Side-chain changes in an antibody Fv against a CesT family chaperone

The starting design was an antibody Fv modelled against a CesT family type III secretion system chaperone from Oxalobacteraceae. Its heavy chain lay across several target strands and nearby loops, while its light chain met loops alongside them. All structures and outcomes here were computed rather than measured, so real binding may differ.

Target sequence: MKQGGKLESGAVPIGYSVAINASLSMHNPLFSMLMLGVFEELGLSGSTEPGYEVYTLNFEHDESLHFINRHDDYLDVITEAGRLKEPYSSETLLSLLELNGYDGMEFPLSVSVERESGALLVCYMQRLAILDVPTVIRLTGSMRAKAAMVLRTLMEPSDCRPTTDEDSLLLMKA

Starting Fv: VH: EVQLVESGGGLVQPGGSLRLSCAASEITFLSYWMRWVRQAPGKGLEWVSDIIVYRMTSYADSVKGRFSISRDNSKNTMYLQMSDLRAEDTAVYYCARLDRTGNILKDVWGQGTTVTVSS VL: DIQMTQSPASLSASVGDRVTISCQASQDVTKFLNWYQHKPGRAPKLLIFDATKLQTGVPSRFSGSGSGTHFTLTISSLQPEDIATYYCLQPYSRTNTFGGGTKVEIK

Backbone model:
């Protein structure tokens, strides 16, 4: 089954990057250990070091997931899932808002917009202490699936038809 | 090679606004880490702003509240929206893209655009 | 903000001389210090990152040392093309800070 020509690449990223060094006095060792463990599990061996505030996983076709520790006890994860461009319909806005509704899925992901650029963001925030490497790996799949849903919402004509069960979110969780 | 080209500089009165652009010369995978650095006449280099992700921005104290950095990856372009401009904002503004992969740091710089704030 | 103090502010040396430029941070920045070369009319050029790592394409006569609060850029044998102003930058904190610069001239 195809998702309208969208890439169905695997869960393995093609690379990574890092940004912003945290001071040693503000460094959260749980974040560093978690991210290094995630990188090791994903086969991103080499010279990954602790002490960064941002770790980025890069995928094909300019897709990136950013893992951020700016609050001592929290992991924030962000990805861009498209741009809201004028003119847009209220139906499109309602459809995007519906993606924030409770859906019983493992991760409560939010969809928001950066007003200045129109960038649509899929976001997640959680306390580091309750996360582990397998959970973060599942989170990456869920984040990518939600981003795909946002993109589909932007590309569809403004109508109210229900989403079908072959939704790509379910496929990306598998 | 990727090249960065700044534009949007010019003469503006105090209190005015300008938007600087930093465009990449070719479509590439973009780093989310972009930077503005400026040099006032007769002065040294001054860091102005970074953007790493859409809500993760940072600013020098001298420009907080007046400048806003943003990025449109679909256009391979970064922006610096400058408001409430002051004489001390007169400088050549450079943009840069930073790509850090473990023990490797790559950077690319533009050649600069001049902003003059004068009554 | 972390303040970066460079010394000397300027220097003159002969071709072939060993040149040393110092950078002092007001707080511990660990290894996270970069050195830039800036020539008039040109964009800044990264020479050294993480205190000691030589950037690709930079001549081996350039080297960096130090950690914590005191850092040094060394040019082992000054060449005519090394006329420039040199800057340290701490990218350790969210508010990055350049040093005041060291202007290098040849006698």
């Amino acid at each position: 089954m195809k998702q309208g020509g969208k890439l169905e690449s695997g869960a393995v990223p093609i690379g990574y990057s890092v940004a912003i060094n945290a001071s040693l006095s503000m460094h959260n060792p749980l974040f560093s250990m978690l991210m290094l463990g995630v990188f090791e599990e994903l086969g991103l061996s080499g010279s990954t070091e602790p002490g960064y505030e941002v770790y980025t996983l890069n995928f094909e076709h300019d897709e990136s997931l950013h893992f951020i520790n700016r609050h001592d006890d929290y992991l924030d994860v962000i990805t861009e899932a498209g741009r809201l461009k004028e003119p847009y319909s209220s139906e499109t806005l309602l459809s995007l808002l519906e993606l924030n509704g409770y859906d019983g899925m493992e991760f409560p992901l939010s969809v928001s917009v950066e007003r200045e650029s129109g960038a649509l963001l899929v976001c997640y925030m959680q306390r580091l202490a309750i996360l582990d490497v397998p959970t973060v790996i599942r989170l990456t799949g869920s984040m990518r699936a939600k981003a795909a849903m946002v993109l589909r919402t932007l590309m569809e004509p403004s109508d109210c038809r229900p989403t079908t069960d072959e939704d790509s979110l379910l496929l990306m969780k598998a | 090679e990727v090249q960065l080209v700044e534009s949007g500089g010019g003469l503006v009165q105090p209190g005015g606004s300008l938007r600087l652009s930093c465009a990449a010369s070719e479509i590439t995978f973009l780093s989310y880490w972009m930077r503005w650095v400026r040099q006032a006449p007769g002065k040294g280099l001054e860091w102005v702003s970074d953007i790493i992700v859409y809500r993760m921005t940072s600013y020098a104290d001298s420009v907080k509240g007046r400048f806003s950095i943003s990025r449109d990856n679909s256009k391979n372009t970064m922006y610096l929206q400058m408001s409430d401009l002051r004489a001390e904002d007169t400088a050549v503004y450079y943009c840069a893209r930073l790509d850090r992969t473990g023990n490797i740091l790559k950077d690319v710089w533009g050649q600069g655009t001049t902003v003059t704030v004068s009554s | 903000d972390i303040q970066m103090t460079q010394s000397p502010a300027s220097l003159s040396a002969s071709v072939g001389d060993r040149v040393t430029i110092s950078c002092q941070a007001s707080q511990d920045v660990t290894k996270f210090l970069n050195w830039y070369q800036h020539k008039p009319g040109r964009a800044p050029k990264l020479l050294i990152f993480d205190a000691t790592k030589l950037q690709t394409g930079v001549p081996s006569r350039f080297s960096g040392s130090g950690s914590g609060t005191h850092f040094t850029l060394t040019i082992s044998s000054l060449q005519p093309e090394d006329i420039a102003t040199y800057y340290c930058l701490q990218p350790y904190s969210r508010t990055n800070t350049f040093g005041g610069g060291t202007k290098v001239e040849i006698k």

Numbering is sequential along each chain. In CDR-H2, heavy-chain Ile52, Val53 and Met56 covered a patch including target Ala19, Val54, His66 and Ile68, and heavy-chain Tyr54 reached target Glu80 and Leu121. In CDR-H3, heavy-chain Arg100 made a backbone-to-backbone hydrogen bond with target Val18. Light-chain Lys31 and Arg94 formed salt bridges with target Glu49 and Glu53, respectively.

The first variant, heavy-chain Gly102Lys, was a better predicted binder. The CDR-H3 glycine had only grazed target Tyr16, Ser47 and Tyr52, whereas lysine rested against target Ser47 and Thr48. A long side chain probably filled unused space beside this polar stretch. Heavy-chain Arg55 lost a hydrogen bond to target Ser112 and light-chain Phe32 left target Asn21, but the change was carried forward.

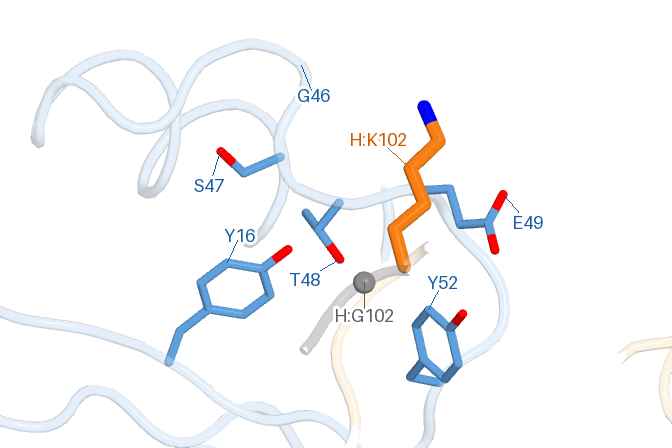
Heavy-chain Gly102Lys, with the old residue in gray, the new one in orange and target residues, including Ser47, Thr48 and Glu49, in blue. Each close-up shows one of several predicted models, with close polar atoms joined by dashes; the text counts only contacts that most of the models share.

Light-chain Pro91Trp weakened the modelled interaction and was dropped. The CDR-L3 proline had brushed target Ile20, and tryptophan found no lasting contact, although heavy-chain Arg100 gained a salt bridge with target Glu49. The contacts did not explain the loss; proline may have helped shape the loop.

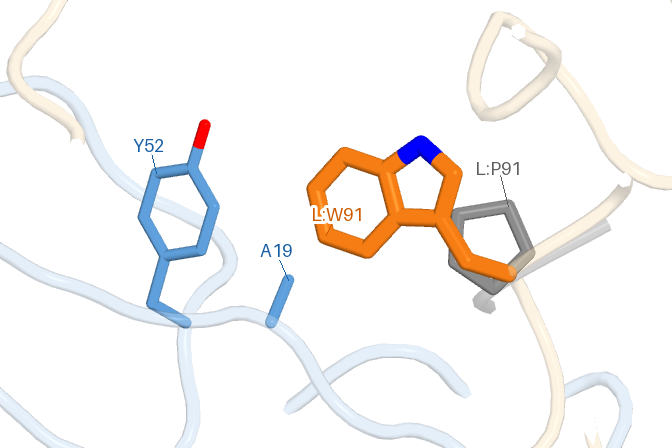
Light-chain Pro91Trp with target Ala19 and Tyr52.

With heavy-chain Ile52Leu, computed binding stayed about level. Isoleucine had sat against target Asn21 and Val54, while leucine only skimmed target Ile20. Neighbouring heavy-chain Val53 picked up target Val54, which may have compensated. Isoleucine was retained.

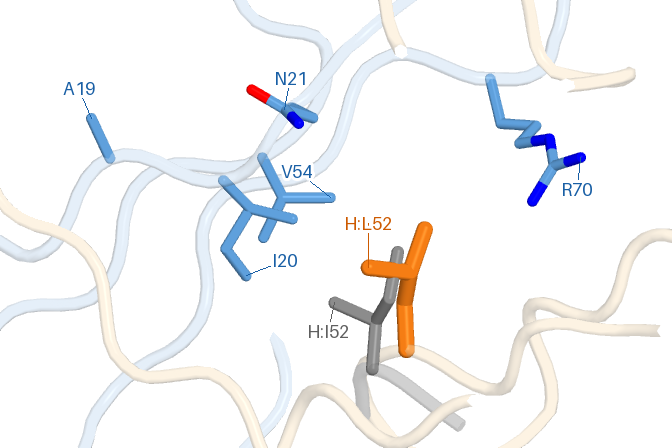
Heavy-chain Ile52Leu among target Ala19, Ile20, Asn21 and Val54.

Heavy-chain Leu30His, in CDR-H1, made little difference to the calculation and was not kept. Leucine's contact with target Asp62 gave way to glancing contacts with target Asn58, Phe59, Asp62 and Ser64. A hydrophobic side chain against an acidic loop residue had probably contributed little.

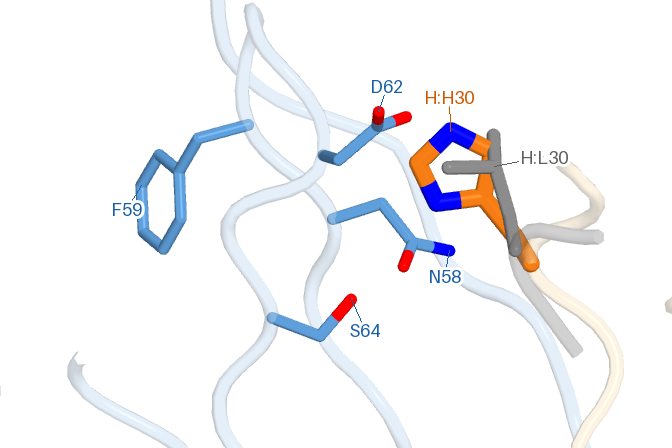
Heavy-chain Leu30His near target Asn58, Phe59, Asp62 and Ser64.

Computed binding went down with heavy-chain Thr101Ile. Threonine had leaned on target Tyr16, which isoleucine hardly reached despite being larger. This suggested that the smaller, polar residue fitted this part of CDR-H3 better, and it stayed.

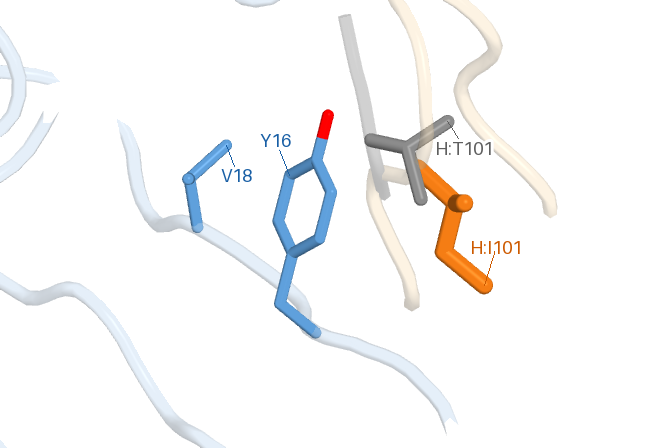
Heavy-chain Thr101Ile beside target Tyr16 and Val18.

Heavy-chain Leu30Glu and Tyr32Leu together gave a far poorer predicted binder and were discarded. Glutamate lost leucine's contact with target Asp62, plausibly through repulsion between acids. In the best design so far, the tyrosine lay against target His66 and hydrogen-bonded to target Glu80. Its replacement touched target Ser17 and His66 but had no hydroxyl for that bond. Either change could have caused the drop.

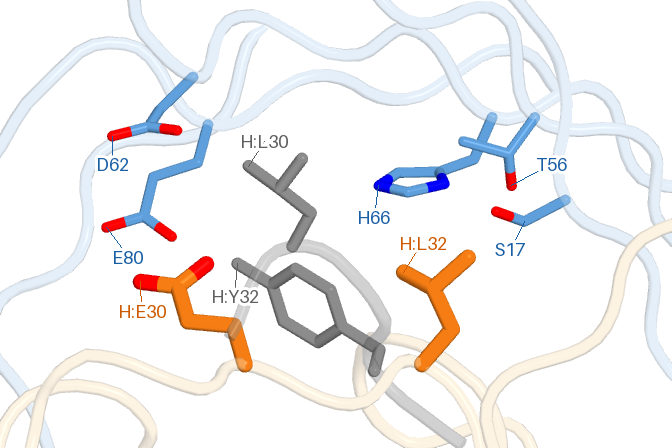
Heavy-chain Leu30Glu and Tyr32Leu with target Ser17, Asp62, His66 and Glu80.

The calculation strongly disfavored heavy-chain Tyr54Asn combined with heavy-chain Arg100Lys. Tyrosine had hydrogen-bonded to target Glu80 and lain against it and target Leu121; the smaller asparagine bonded to target Glu114 instead. Lysine moved the backbone pairing from target Val18 to Ala19 and hydrogen-bonded to target Tyr52. Heavy-chain Arg55 also met target Ile78 and came near the like charge of target Arg70. The new bonds apparently could not replace the old fit, though the two changes could not be judged separately. Neither was kept.

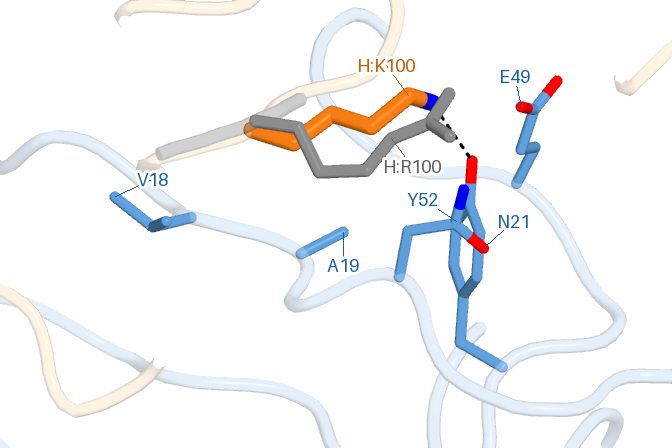
Heavy-chain Arg100Lys with target Val18, Ala19 and Tyr52.

Pairing heavy-chain Leu30Lys with heavy-chain Met56Leu strengthened the modelled interaction. Lysine gave up the contact with target Asp62 and found no stable partner. At position 56, methionine had covered target Val54 and Ile68, whereas leucine covered target Ile68 and Arg70, and adjacent heavy-chain Arg55 gained a salt bridge with target Glu114. The less flexible leucine may have settled CDR-H2, but neither change was tested alone. Both joined heavy-chain Lys102 in the best design so far.

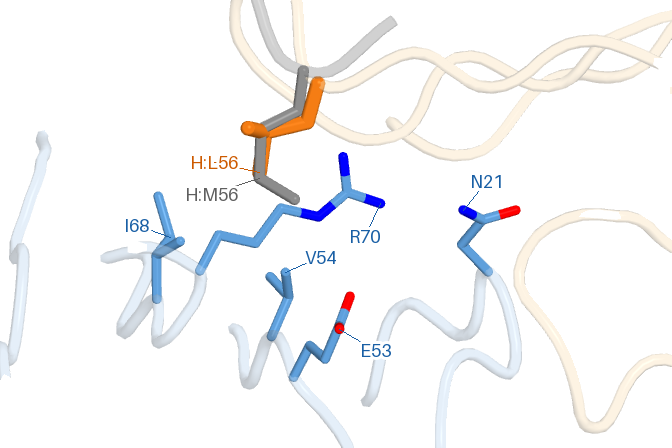
Heavy-chain Met56Leu near target Val54, Ile68 and Arg70.

Heavy-chain Tyr54Arg sent computed binding sharply down and was rejected. The tyrosine had rested on target Glu80 and Leu121, but with arginine the predicted arrangement was too uncertain to describe contacts. Nearby acids might seem to invite a positive charge, yet the site seemed to prefer an aromatic ring.

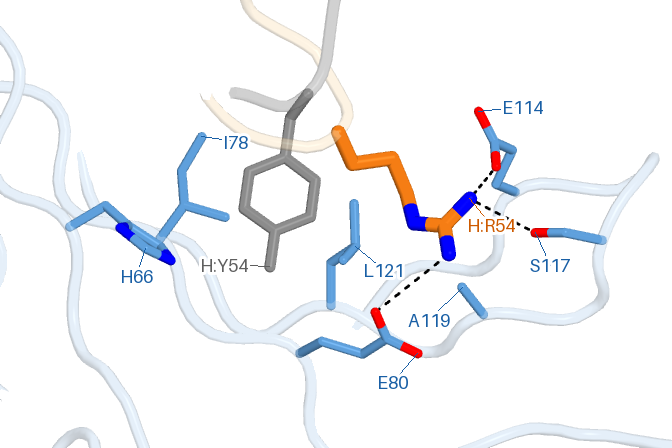
Heavy-chain Tyr54Arg with target Glu80, Glu114 and Leu121.

Heavy-chain Arg100Gly was computed to be very unfavorable, so arginine stayed. It had both pressed against target Val18 and paired with its backbone, while glycine kept only a faint touch. The heavy-chain Thr101 contact with target Tyr16 and the heavy-chain Arg55 salt bridge also disappeared, although heavy-chain Lys30 gained a hydrogen bond to the backbone of target Asp62. Glycine can form backbone bonds, but its flexibility probably loosened the loop that presented this one.

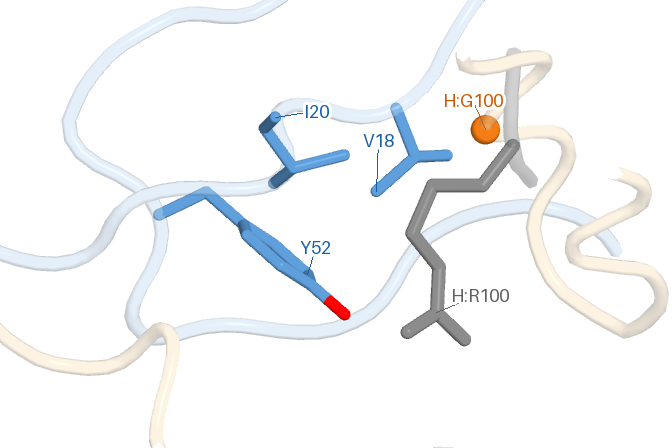
Heavy-chain Arg100Gly beside target Val18, Ile20 and Tyr52.

Heavy-chain Val53Ala plus light-chain Phe32Trp left predicted binding essentially unchanged. Alanine still reached target His66, and tryptophan added target Ile20 to phenylalanine's contact with target Tyr52. Heavy-chain Arg55 lost its salt bridge, so gains and losses may have cancelled. The pair was not adopted.

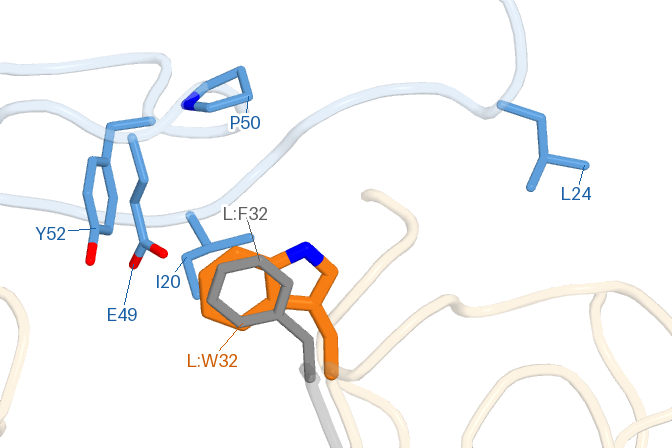
Light-chain Phe32Trp with target Ile20, Leu24 and Tyr52.

The variant carrying heavy-chain Leu56Phe and light-chain Arg94Thr was a poorer predicted binder. Phenylalanine met target Ile68 and Arg70, just as leucine had. Threonine touched target Asn21, escaping arginine's close approach to the positive target Arg70 but giving up the salt bridge with target Glu53. The bridge from heavy-chain Arg55 to target Glu114 went too. Losing these charge pairs was a plausible cause, though neither change was isolated, and both were dropped.

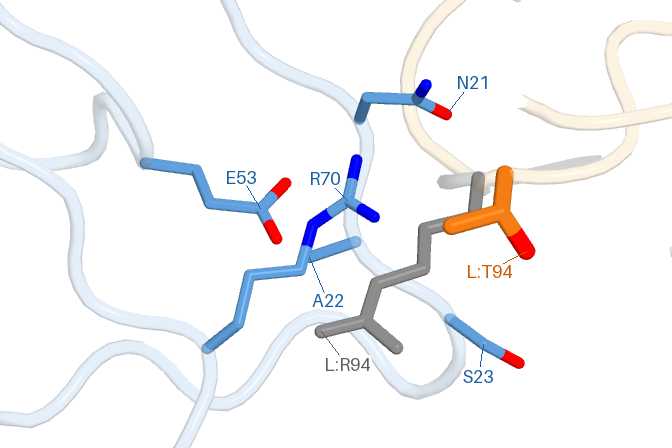
Light-chain Arg94Thr near target Asn21, Glu53 and Arg70.

Light-chain Phe32Met was about neutral in the calculation and was not carried forward. The ring had lain against target Tyr52, while methionine only brushed target Leu24 and Tyr52. Elsewhere, heavy-chain Arg100 shifted its backbone pairing from target Val18 to Ile20, and heavy-chain Trp33 left target Ala19. Heavy-chain Tyr54 gained a hydrogen bond to the backbone of target Glu80, and light-chain Tyr92 reached target Ser25, perhaps balancing the losses.

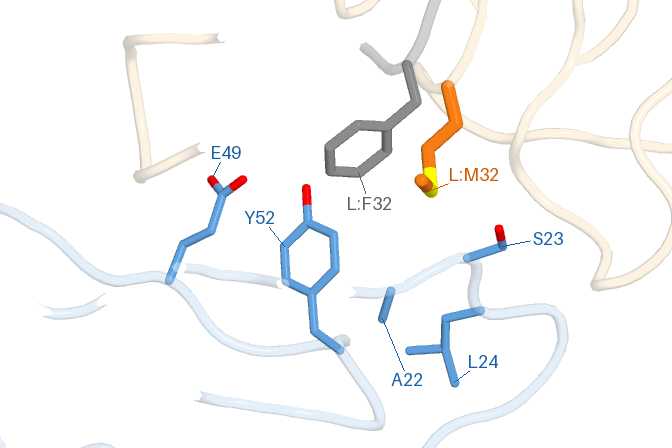
Light-chain Phe32Met with target Leu24, Glu49 and Tyr52.

The modelled interaction became much weaker with heavy-chain Asn103Gln and light-chain Asn96Asp, and neither was kept. Neither asparagine had held a persistent target contact; glutamine merely grazed target Gly46, and aspartate found no partner on the target. Light-chain Phe32 lost target Tyr52, while new hydrogen bonds appeared elsewhere to target Ala22, Asn58 and Asp62. These contacts did not explain so large a drop, which might have reflected disturbed loop support within the Fv.

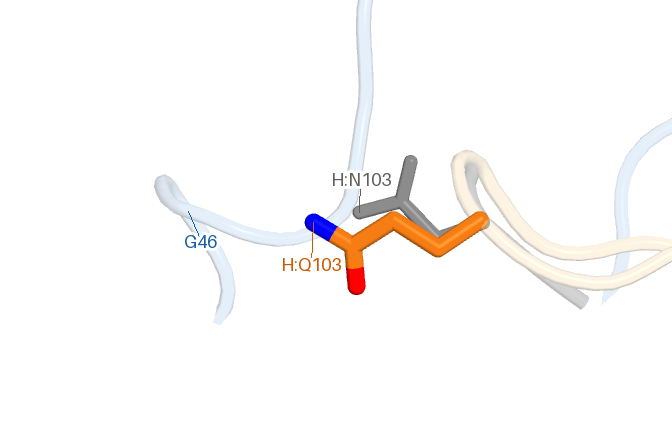
Heavy-chain Asn103Gln near target Gly46.

The best design overall carried heavy-chain Leu30Lys, Met56Leu and Gly102Lys, with the light chain unchanged. It was a far better predicted binder than the start, although its interface was modelled with only moderate confidence.

Final Fv: VH: EVQLVESGGGLVQPGGSLRLSCAASEITFKSYWMRWVRQAPGKGLEWVSDIIVYRLTSYADSVKGRFSISRDNSKNTMYLQMSDLRAEDTAVYYCARLDRTKNILKDVWGQGTTVTVSS VL: DIQMTQSPASLSASVGDRVTISCQASQDVTKFLNWYQHKPGRAPKLLIFDATKLQTGVPSRFSGSGSGTHFTLTISSLQPEDIATYYCLQPYSRTNTFGGGTKVEIK

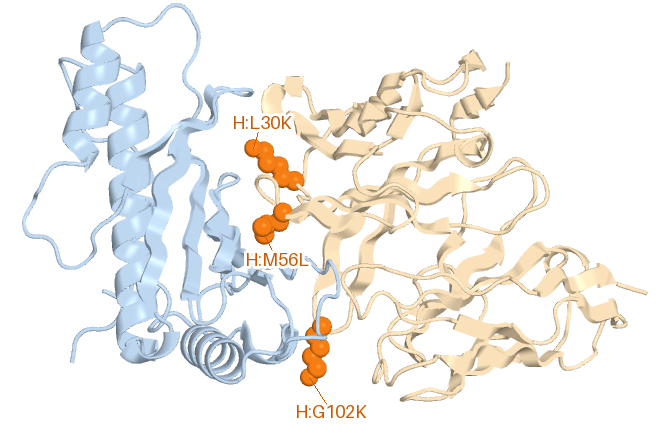
The whole final complex, with the target in pale blue, the binder in pale orange and the changed side chains as orange spheres.

For this target, the predictions favored a CDR-H3 that paired with the target backbone around Val18, with arginine at heavy-chain 100, threonine at heavy-chain 101 against target Tyr16, and lysine at heavy-chain 102 along target Ser47, Thr48 and Glu49. In CDR-H2, they favored tyrosine at heavy-chain 54 over target Glu80 and Leu121, and aliphatic residues over target Val54, His66 and Ile68, with heavy-chain Leu56 favored in company with heavy-chain Lys30. The preferred design also set positive side chains at heavy-chain 55, light-chain 31 and light-chain 94 against target Glu114, Glu49 and Glu53, respectively.

Heavy-chain 30 and 52 and light-chain 32 tolerated some variation. The predictions argued against arginine at heavy-chain 54, glycine at heavy-chain 100, and extra hydrophobic bulk at heavy-chain 101 or light-chain 91. From paired changes only, they also cautioned against placing an acid beside target Asp62, removing heavy-chain Tyr32 or light-chain Arg94, and treating heavy-chain Asn103 and light-chain Asn96 as free to change just because they lacked target contacts.